Biochemist: The target is the divalent-cation tolerance protein CutA, from the Bacteroidota/Chlorobiota group: MEKNQDLQIVFVTTNHYENASMMARNIISEQLAACCSVVPNVTSFYNWEEKLIENNEYMMIIKTTAEKLNDLENRIQQLHEYEIPEIIAIPASSVSLSYLNWMNRVLPSNDNNL

The starting binder is an antibody Fv, numbered sequentially along each chain: VH: EVQLVESGGGLIQPGGSLRLSCAASGLDPRDRRRSWVRQAPGKGLEWVSVIINERKTYYADSVKGRFTISRDNSKNTLYLQMNSLRAEDTAVYYCARLPGVGDSWGQGTLVTVSS VL: DIQMTQSPSSLSASVGDRVTITCQASQDVLFVFNWYQQKPGKAPKLLIYDISKLKTGVPSRFSGSGSGTDFTFTISSLQPEDIATYYCQQFSYFPFTFGQGTRLEIK

Predicted structure:
């Protein structure tokens, strides 16, 4: 396991598989993320406008780099169906070397944009 | 099940104003993105406007500056304020859950702009 | 603005025929590309999203394909209830745009 400063795991929830799938396809094709998994059958509990809400949702688990986070968030905000989407990033403390190498190959740095 | 019902269409003279409403039921309280799409008689579909939130609204060039999209969350109602109406604004106006793939459309309300 | 050009504008075919409609975008729209069906006097209905994915409840005779700027909608065996106007749409970039429509009739 390699200690890592750059790999980010981003969680996004949405109400429809179709929205999750569409966002995933676009963020991967635009090189805003290296990988996106969609987890179905997530039960979410939260207060919204002073009511307790229980909803079935889909969770996206997105692997990207810190450099891409702002552009990733902006694109998710554009494509997401919610007014206030859940978008939470956490840094990976360690990553396997082979996976890190793969990620760096598929997500070139913006500084190398020539 | 989401249901969308448009109202407020009618006959108006060029230069006039009209406000369309779209009442929603069965709506996810977090999913309030809505679009207006119009269809002139015998013509194709034209996207008009979307509201993502109170600070993010977008318009087709043909209506920019004349139409204003807004919503009242307490009533789950979307509005389209149409000013400076022109004959080419004559259309059936649909309320729809766009952008996205959670497709729900109302049945439309007719706006006729003629002298 | 992204122009969406459908071909043909109208089409007549017999029950059982394979029907093909094309849509050309003026620039790459990635995967944010849908096909709609609109029957006379009714609101449009989503058939196909993300280029090729069938909406739940849509018959398997409908299909979509393509990439980038060139897209194809196919009905493998035309049925009488498929009389409608069909529209392509992108919403990858504002303003969202529809094709001009293809009116499909039975001979």
């Amino acid at each position: 396991m390699e200690k890592n400063q750059d790999l980010q795991i981003v969680f996004v929830t949405t109400n429809h598989y179709e929205n999750a799938s569409m966002m995933a396809r676009n963020i991967i094709s635009e090189q805003l993320a290296a990988c996106c998994s969609v987890v179905p059958n997530v039960t979410s509990f939260y207060n919204w406008e002073e009511k307790l809400i229980e909803n079935n949702e889909y969770m996206m688990i997105i692997k990207t780099t810190a450099e891409k986070l702002n552009d990733l968030e902006n694109r998710i905000q554009q494509l997401h169906e919610y007014e206030i989407p859940e978008i939470i990033a956490i840094p990976a403390s360690s990553v396997s070397l082979s996976y890190l190498n793969w990620m760096n190959r598929v997500l070139p740095s913006n500084d190398n944009n020539l | 099940e989401v249901q969308l019902v448009e109202s407020g269409g009618g006959l108006i003279q060029p230069g006039g104003s009209l406000r369309l409403s779209c009442a929603a039921s069965g709506l996810d309280p977090r999913d309030r993105r809505r679009s207006w799409v119009r269809q002139a008689p015998g013509k194709g579909l034209e996207w008009v406007s979307v509201i993502i939130n109170e600070r993010k609204t977008y318009y087709a060039d043909s209506v920019k500056g004349r139409f204003t999209i807004s919503r009242d969350n307490s009533k789950n109602t979307l509005y389209l304020q149409m000013n400076s109406l022109r004959a080419e604004d004559t259309a059936v106006y649909y309320c729809a859950r766009l952008p996205g793939v959670g497709d729900s459309w109302g049945q439309g309300t007719l706006v006729t702009v003629s002298s | 603005d992204i122009q969406m050009t459908q071909s043909p504008s109208s089409l007549s075919a017999s029950v059982g025929d394979r029907v093909t409609i094309t849509c050309q975008a003026s620039q790459d729209v990635l995967f944010v590309f849908n096909w709609y069906q609109q029957k006379p006097g009714k609101a449009p209905k989503l058939l196909i999203y993300d280029i090729s994915k069938l909406k739940t409840g849509v018959p398997s005779r409908f299909s979509g394909s393509g990439s980038g700027t060139d897209f194809t909608f196919t009905i493998s065996s035309l049925q009488p209830e498929d009389i409608a106007t069909y529209y392509c749409q992108q919403f990858s970039y504002f303003p969202f745009t529809f094709g001009q429509g293809t009116r499909l009739e039975i001979k």

How does it sit?

Structural biologist: All structures and binding changes here are computed predictions, not observations. Heavy CDR-H1 lies against target Y46, W48 and the E81 to E83 loop. The light chain covers helical target residues, including M22, R25 and Q78.

Biochemist: Is heavy R30Y with light F94Y predicted to bind more strongly?

Structural biologist: Heavy R30 contacts target Y46, W48, Y82 and E83 and pairs with E57; light F94 touches target Q78. No, predicted binding is weaker. No reliable pose emerges, but tyrosine could not preserve arginine's salt bridge.

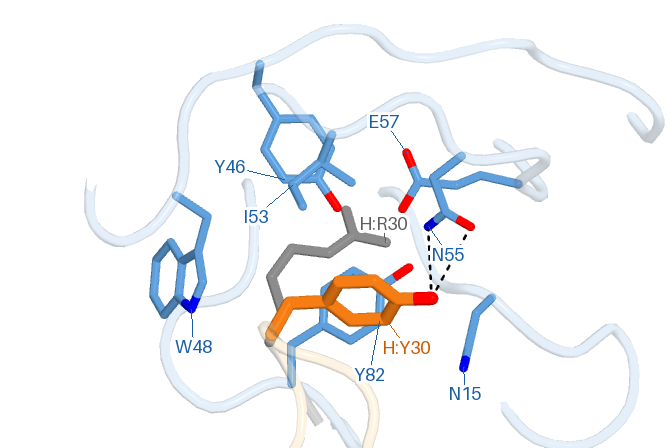
Heavy R30Y, old side chain gray and new orange, with target residues including Y46, W48 and E57 in blue. Here and below, any dashes link polar atoms that lie close in one sampled model; only those that persist from model to model count as bonds in the text.

Biochemist: Could heavy R33S and G102N give a tighter hold?

Structural biologist: Heavy R33 rests against target E81; heavy G102 has no stable contact. No, the modelled hold is far looser. Placement is uncertain, so the cause stays open.

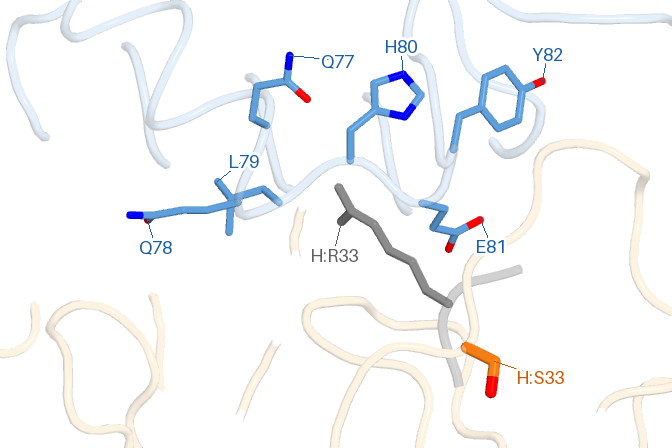
Heavy R33S beside target Q77 through Y82.

Biochemist: How would you categorise heavy R30V with light D50G?

Structural biologist: Heavy R30 pairs with target E57, and light D50 with target R25 while touching M22. Predicted affinity-reducing. There is no dependable structure, though removing both salt bridges plausibly hurts.

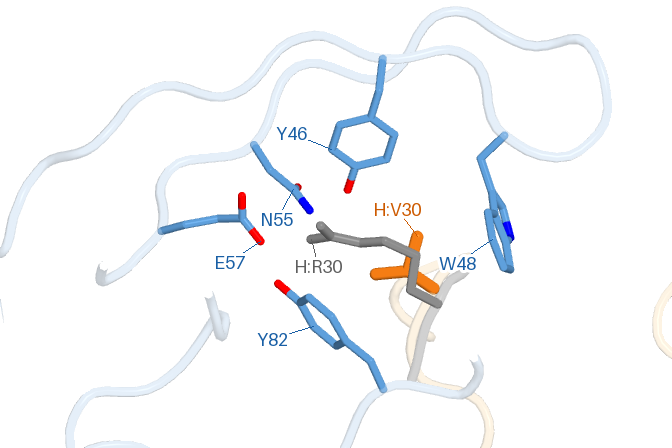
Heavy R30V near target Y46, W48, E57 and Y82.

Biochemist: Does heavy I52Y with R97S retain less affinity than the running best?

Structural biologist: Heavy I52 grazes target Q78 and E83; heavy R97 lacks a steady target partner. Yes, it is predicted to retain less. The original contacts don't explain why.

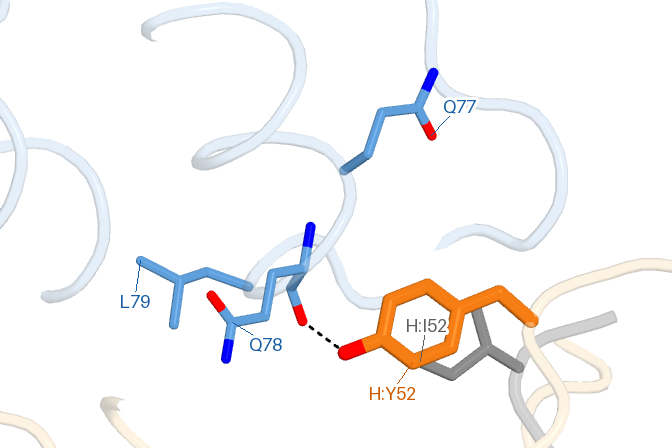
Heavy I52Y beside target Q77, Q78 and L79.

Biochemist: Should heavy K56Q and R97Y with light F31S bind more strongly?

Structural biologist: Heavy K56 brushes target Q77, heavy R97 makes no lasting contact, and light F31 lies against target R25. No, computed binding is far weaker. The pose is unresolved; losing the light-chain ring may contribute.

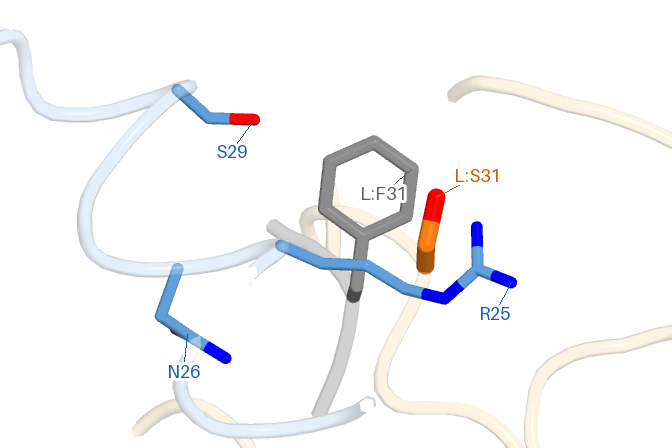
Light F31S near target R25, N26 and S29.

Biochemist: Could light F31E and V32F tighten the hold?

Structural biologist: The originals meet target R25 and M22, respectively. No, it is predicted to loosen. Without a trustworthy pose, I can only suspect lost aromatic packing or crowding.

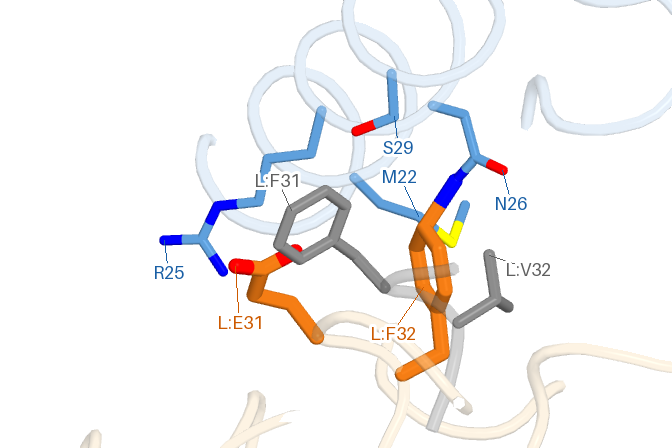
Light F31E and V32F near target M22, R25, N26 and S29.

Biochemist: Where do heavy R33N and light S92D fall?

Structural biologist: Heavy R33 touches target E81; light S92 hydrogen-bonds to target R75 and Q78. Strongly affinity-reducing, by prediction. The geometry is unclear. Both designs shortening heavy R33 fare badly, suggesting reach matters, though neither isolates it.

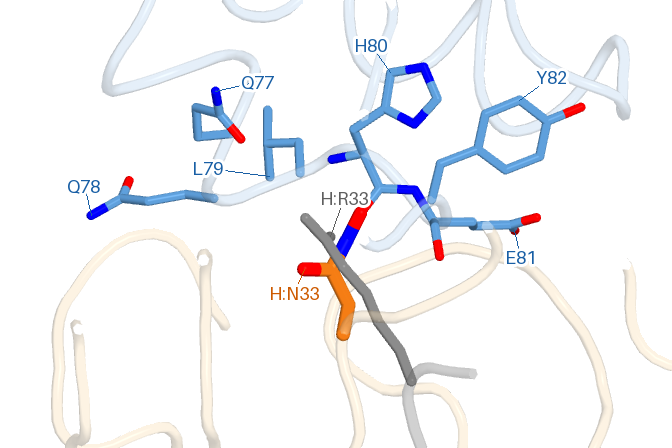
Heavy R33N beside target Q77 through Y82.

Biochemist: Does heavy D31N with V101Q retain less affinity?

Structural biologist: Heavy D31 sits against the like-charged target E81, and heavy V101 against target E18. No, predicted affinity is about the same, so the start remains the running best. Asparagine keeps the packing without the repulsion, while glutamine loses its contact; the effects may cancel.

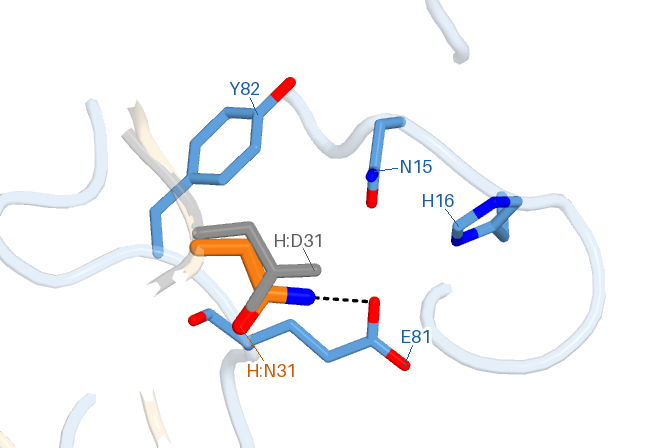
Heavy D31N near target N15, H16, E81 and Y82.

Biochemist: Is heavy P29R with light L30I expected to bind more strongly?

Structural biologist: Heavy P29 meets target W48 through packing and a backbone hydrogen bond; light L30 touches target E30. No, weaker binding is expected. No clear pose results, but proline may help shape its loop.

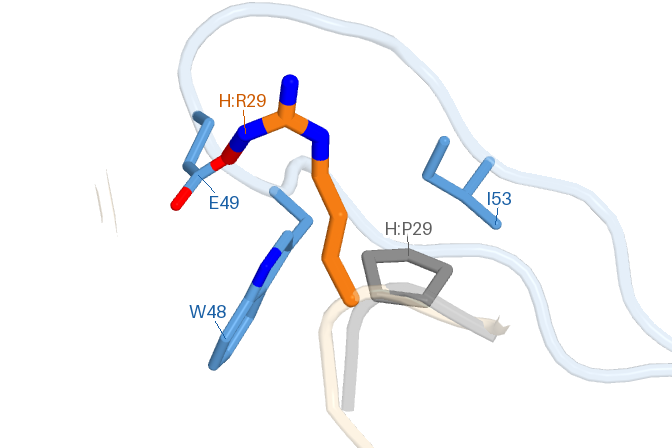
Heavy P29R near target W48, E49 and I53.

Biochemist: Could heavy P29M and R30N with light V32Q grip more tightly?

Structural biologist: Heavy P29 and R30 engage the target's aromatic patch around W48; light V32 touches target M22. No, the predicted grip is looser. The arrangement is uncertain, though disturbing that patch could explain it.

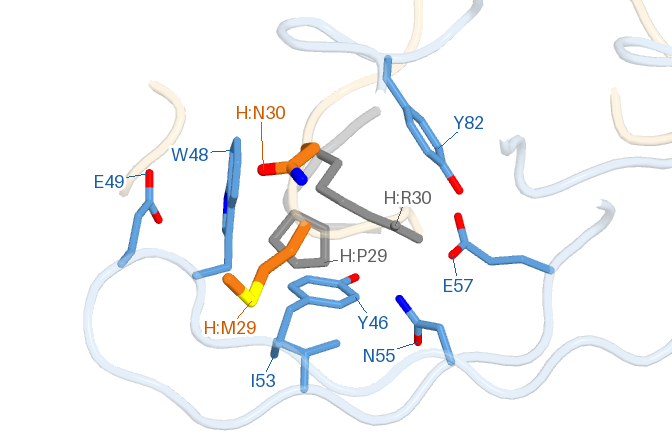
Heavy P29M and R30N, overlaid on the earlier design's pose, near target Y46, W48 and Y82.

Biochemist: How would you categorise heavy V101Y with G102S?

Structural biologist: Heavy V101 touches target E18; heavy G102 has no regular partner. Predicted affinity-enhancing, and both mutations carry forward. Tyrosine spans target E18 and N19 while serine makes no steady contact, so broader packing is the likelier reason.

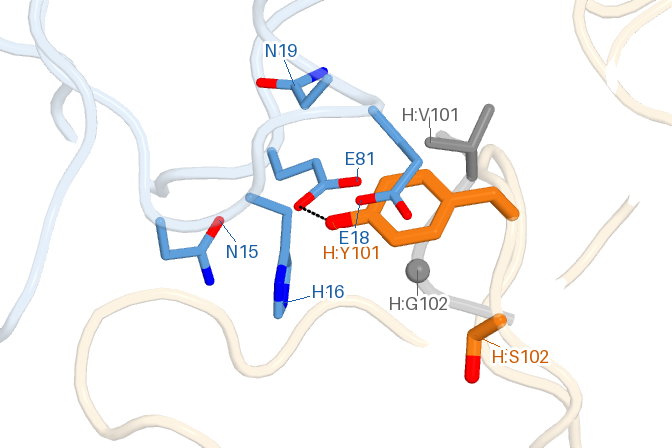
Heavy V101Y and G102S near target H16, E18, N19 and E81.

Biochemist: Does heavy R32Y with Y101F retain less affinity than this running best?

Structural biologist: Heavy R32 forms a salt bridge with target E49; heavy Y101 covers target E18 and N19. Yes, it retains less in the prediction. Phenylalanine preserves that packing, but heavy Y32 only skims target E81. The lost bridge seems the likelier cost, although contacts also shift elsewhere.

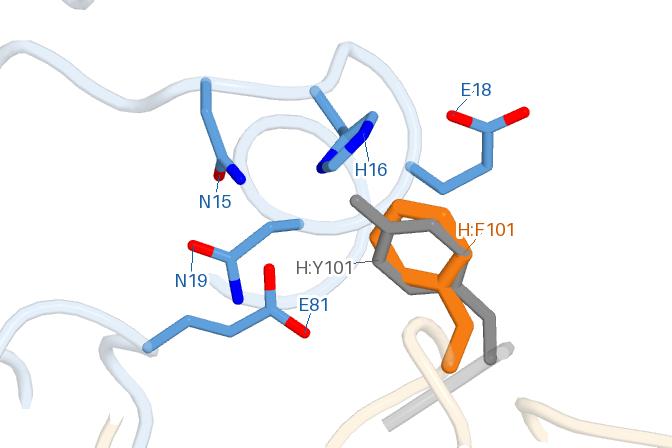
Heavy Y101F near target H16, E18 and N19.

Biochemist: Is heavy D31A with light F91Y predicted to bind more strongly?

Structural biologist: Heavy D31 still faces target E81; light F91 has no consistent contact. Yes, predicted binding is stronger, and both are kept. Alanine retains the packing, light Y91 brushes target M22 and Q78, and heavy R33 gains hydrogen bonds to the target backbone at Q77 and Y82, while some CDR-H2 contacts disappear. Relief of repulsion may help, as it may with asparagine, but neither mutation is isolated.

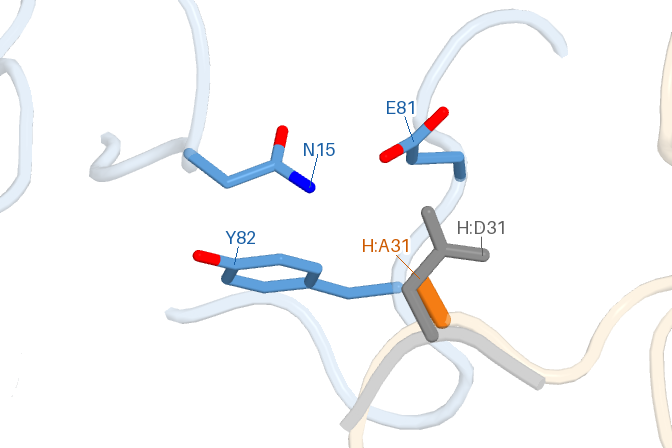
Heavy D31A near target N15, E81 and Y82.

Biochemist: Could heavy R33K with light I51A and S52D give a tighter hold?

Structural biologist: Heavy R33 hydrogen-bonds to the target backbone at Q77, H80, Y82 and E83; neither light residue contacts the target steadily. Yes, the modelled hold is tighter, and all three join the running best. Lysine keeps those bonds except to E83. Light D52 pairs with target R25, and the backbones of light D50 and Y91 bond to target R25 and Q78, respectively. The new salt bridge is a plausible contributor.

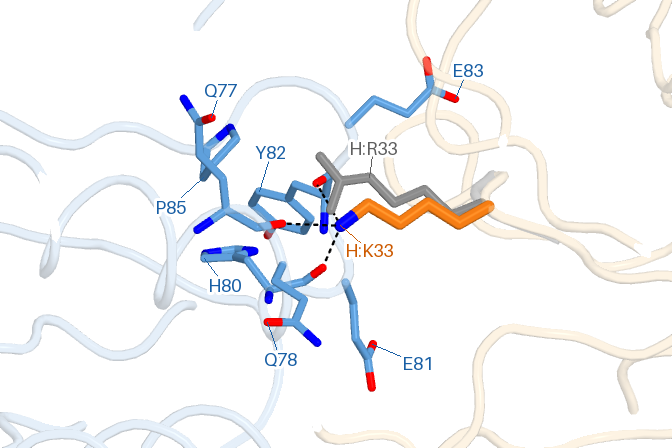
Heavy R33K near target Q77, H80, Y82 and E83.

Biochemist: Which category fits heavy P29L, L98G and Y101I?

Structural biologist: Heavy P29 bonds to target W48, heavy L98 grazes target Q78 and H80, and heavy Y101 now covers target H16 and E18. Sharply affinity-reducing, as computed. Heavy L29 keeps the backbone bond, but glycine has no stable contact and isoleucine scarcely reaches target M22. Heavy S102 also loses a hydrogen bond to target E81. A less well-seated CDR-H3 may be responsible.

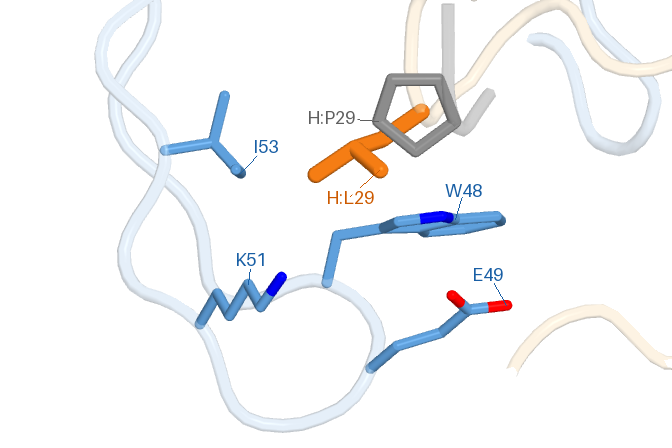
Heavy P29L near target W48, E49, K51 and I53.

Biochemist: Do heavy I52Y and S102G with light L30K leave less affinity?

Structural biologist: Heavy I52 skims target E83, heavy S102 bonds to target E81, and light L30 touches target E30. Yes, predicted affinity falls. Tyrosine gains packing and a hydrogen bond at target Q78, while lysine meets target E30 without a salt bridge. Losing serine's bond, and one between light Y93 and target R75, may outweigh the gain.

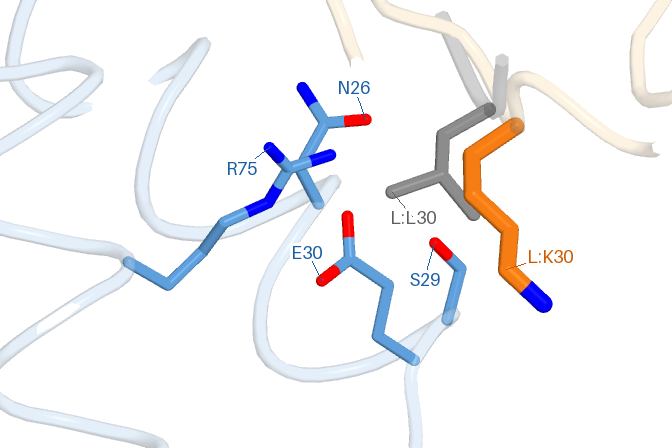
Light L30K near target N26, S29, E30 and R75.

Biochemist: Should heavy Y101G with light F31L and S92T bind more strongly?

Structural biologist: Heavy Y101 covers target H16 and E18, light F31 engages target R25, N26 and S29, and light S92's backbone bonds to target R75 and Q78. No, predicted binding is far weaker. Threonine preserves those bonds, but glycine hardly reaches target E18 and leucine keeps only target R25. Removing both rings probably costs substantial packing.

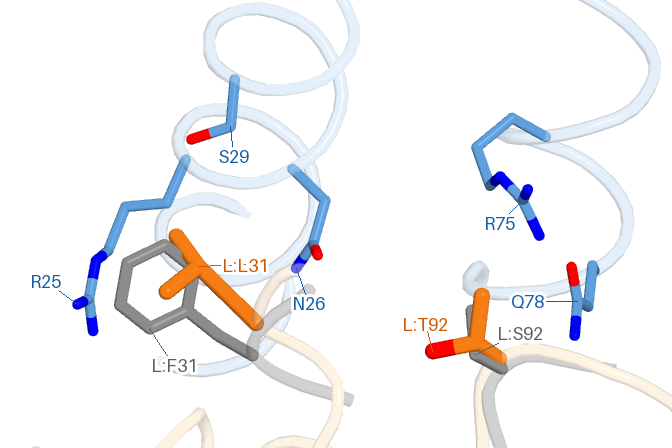
Light F31L and S92T near target R25, N26, S29, R75 and Q78.

Biochemist: Could heavy K33R and Y101W tighten the hold?

Structural biologist: Heavy K33 bonds to the target backbone at Q77, H80 and Y82; heavy Y101 rests on target H16 and E18. No, the modelled hold stays similar, and neither is kept. Arginine bonds to the target backbone at Q78 and H80. Tryptophan adds target N19 and E81, hydrogen-bonding to the latter as heavy S102 lets go. These exchanges may balance.

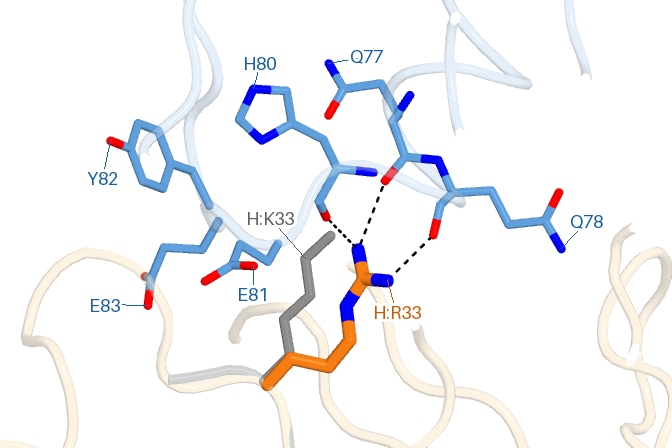
Heavy K33R near target Q77, Q78, H80 and Y82.

Biochemist: Which design is best overall?

Structural biologist: The one combining heavy D31A, R33K, V101Y and G102S with light I51A, S52D and F91Y, predicted to bind far better than the start: VH: EVQLVESGGGLIQPGGSLRLSCAASGLDPRARKRSWVRQAPGKGLEWVSVIINERKTYYADSVKGRFTISRDNSKNTLYLQMNSLRAEDTAVYYCARLPGYSDSWGQGTLVTVSS VL: DIQMTQSPSSLSASVGDRVTITCQASQDVLFVFNWYQQKPGKAPKLLIYDADKLKTGVPSRFSGSGSGTDFTFTISSLQPEDIATYYCQQYSYFPFTFGQGTRLEIK

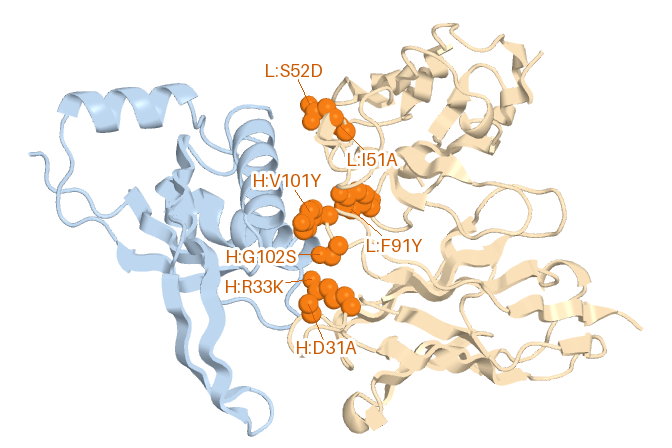
The final complex, target pale blue and binder pale orange, with side chains changed from the start as orange spheres.

Biochemist: What does this target want from a binder?

Structural biologist: The predictions favor heavy P29 and R30 at the target's aromatic patch, heavy R32 opposite target E49, and a long basic side chain at heavy 33 reaching the target backbone. Beside target E81, they favor a small neutral residue at heavy 31 and serine at heavy 102. Aromatic rings suit heavy 101, against target H16 and E18, and light 31, against target R25. That arginine also pairs with an acid at light 52, while light 91 to 93 supply hydrogen bonds to target R75 and Q78.

They disfavor replacing heavy P29, R30 or R32, shortening heavy 33 to a small polar residue, and stripping away either ring. Because every design changes several positions together, each individual preference remains an inference.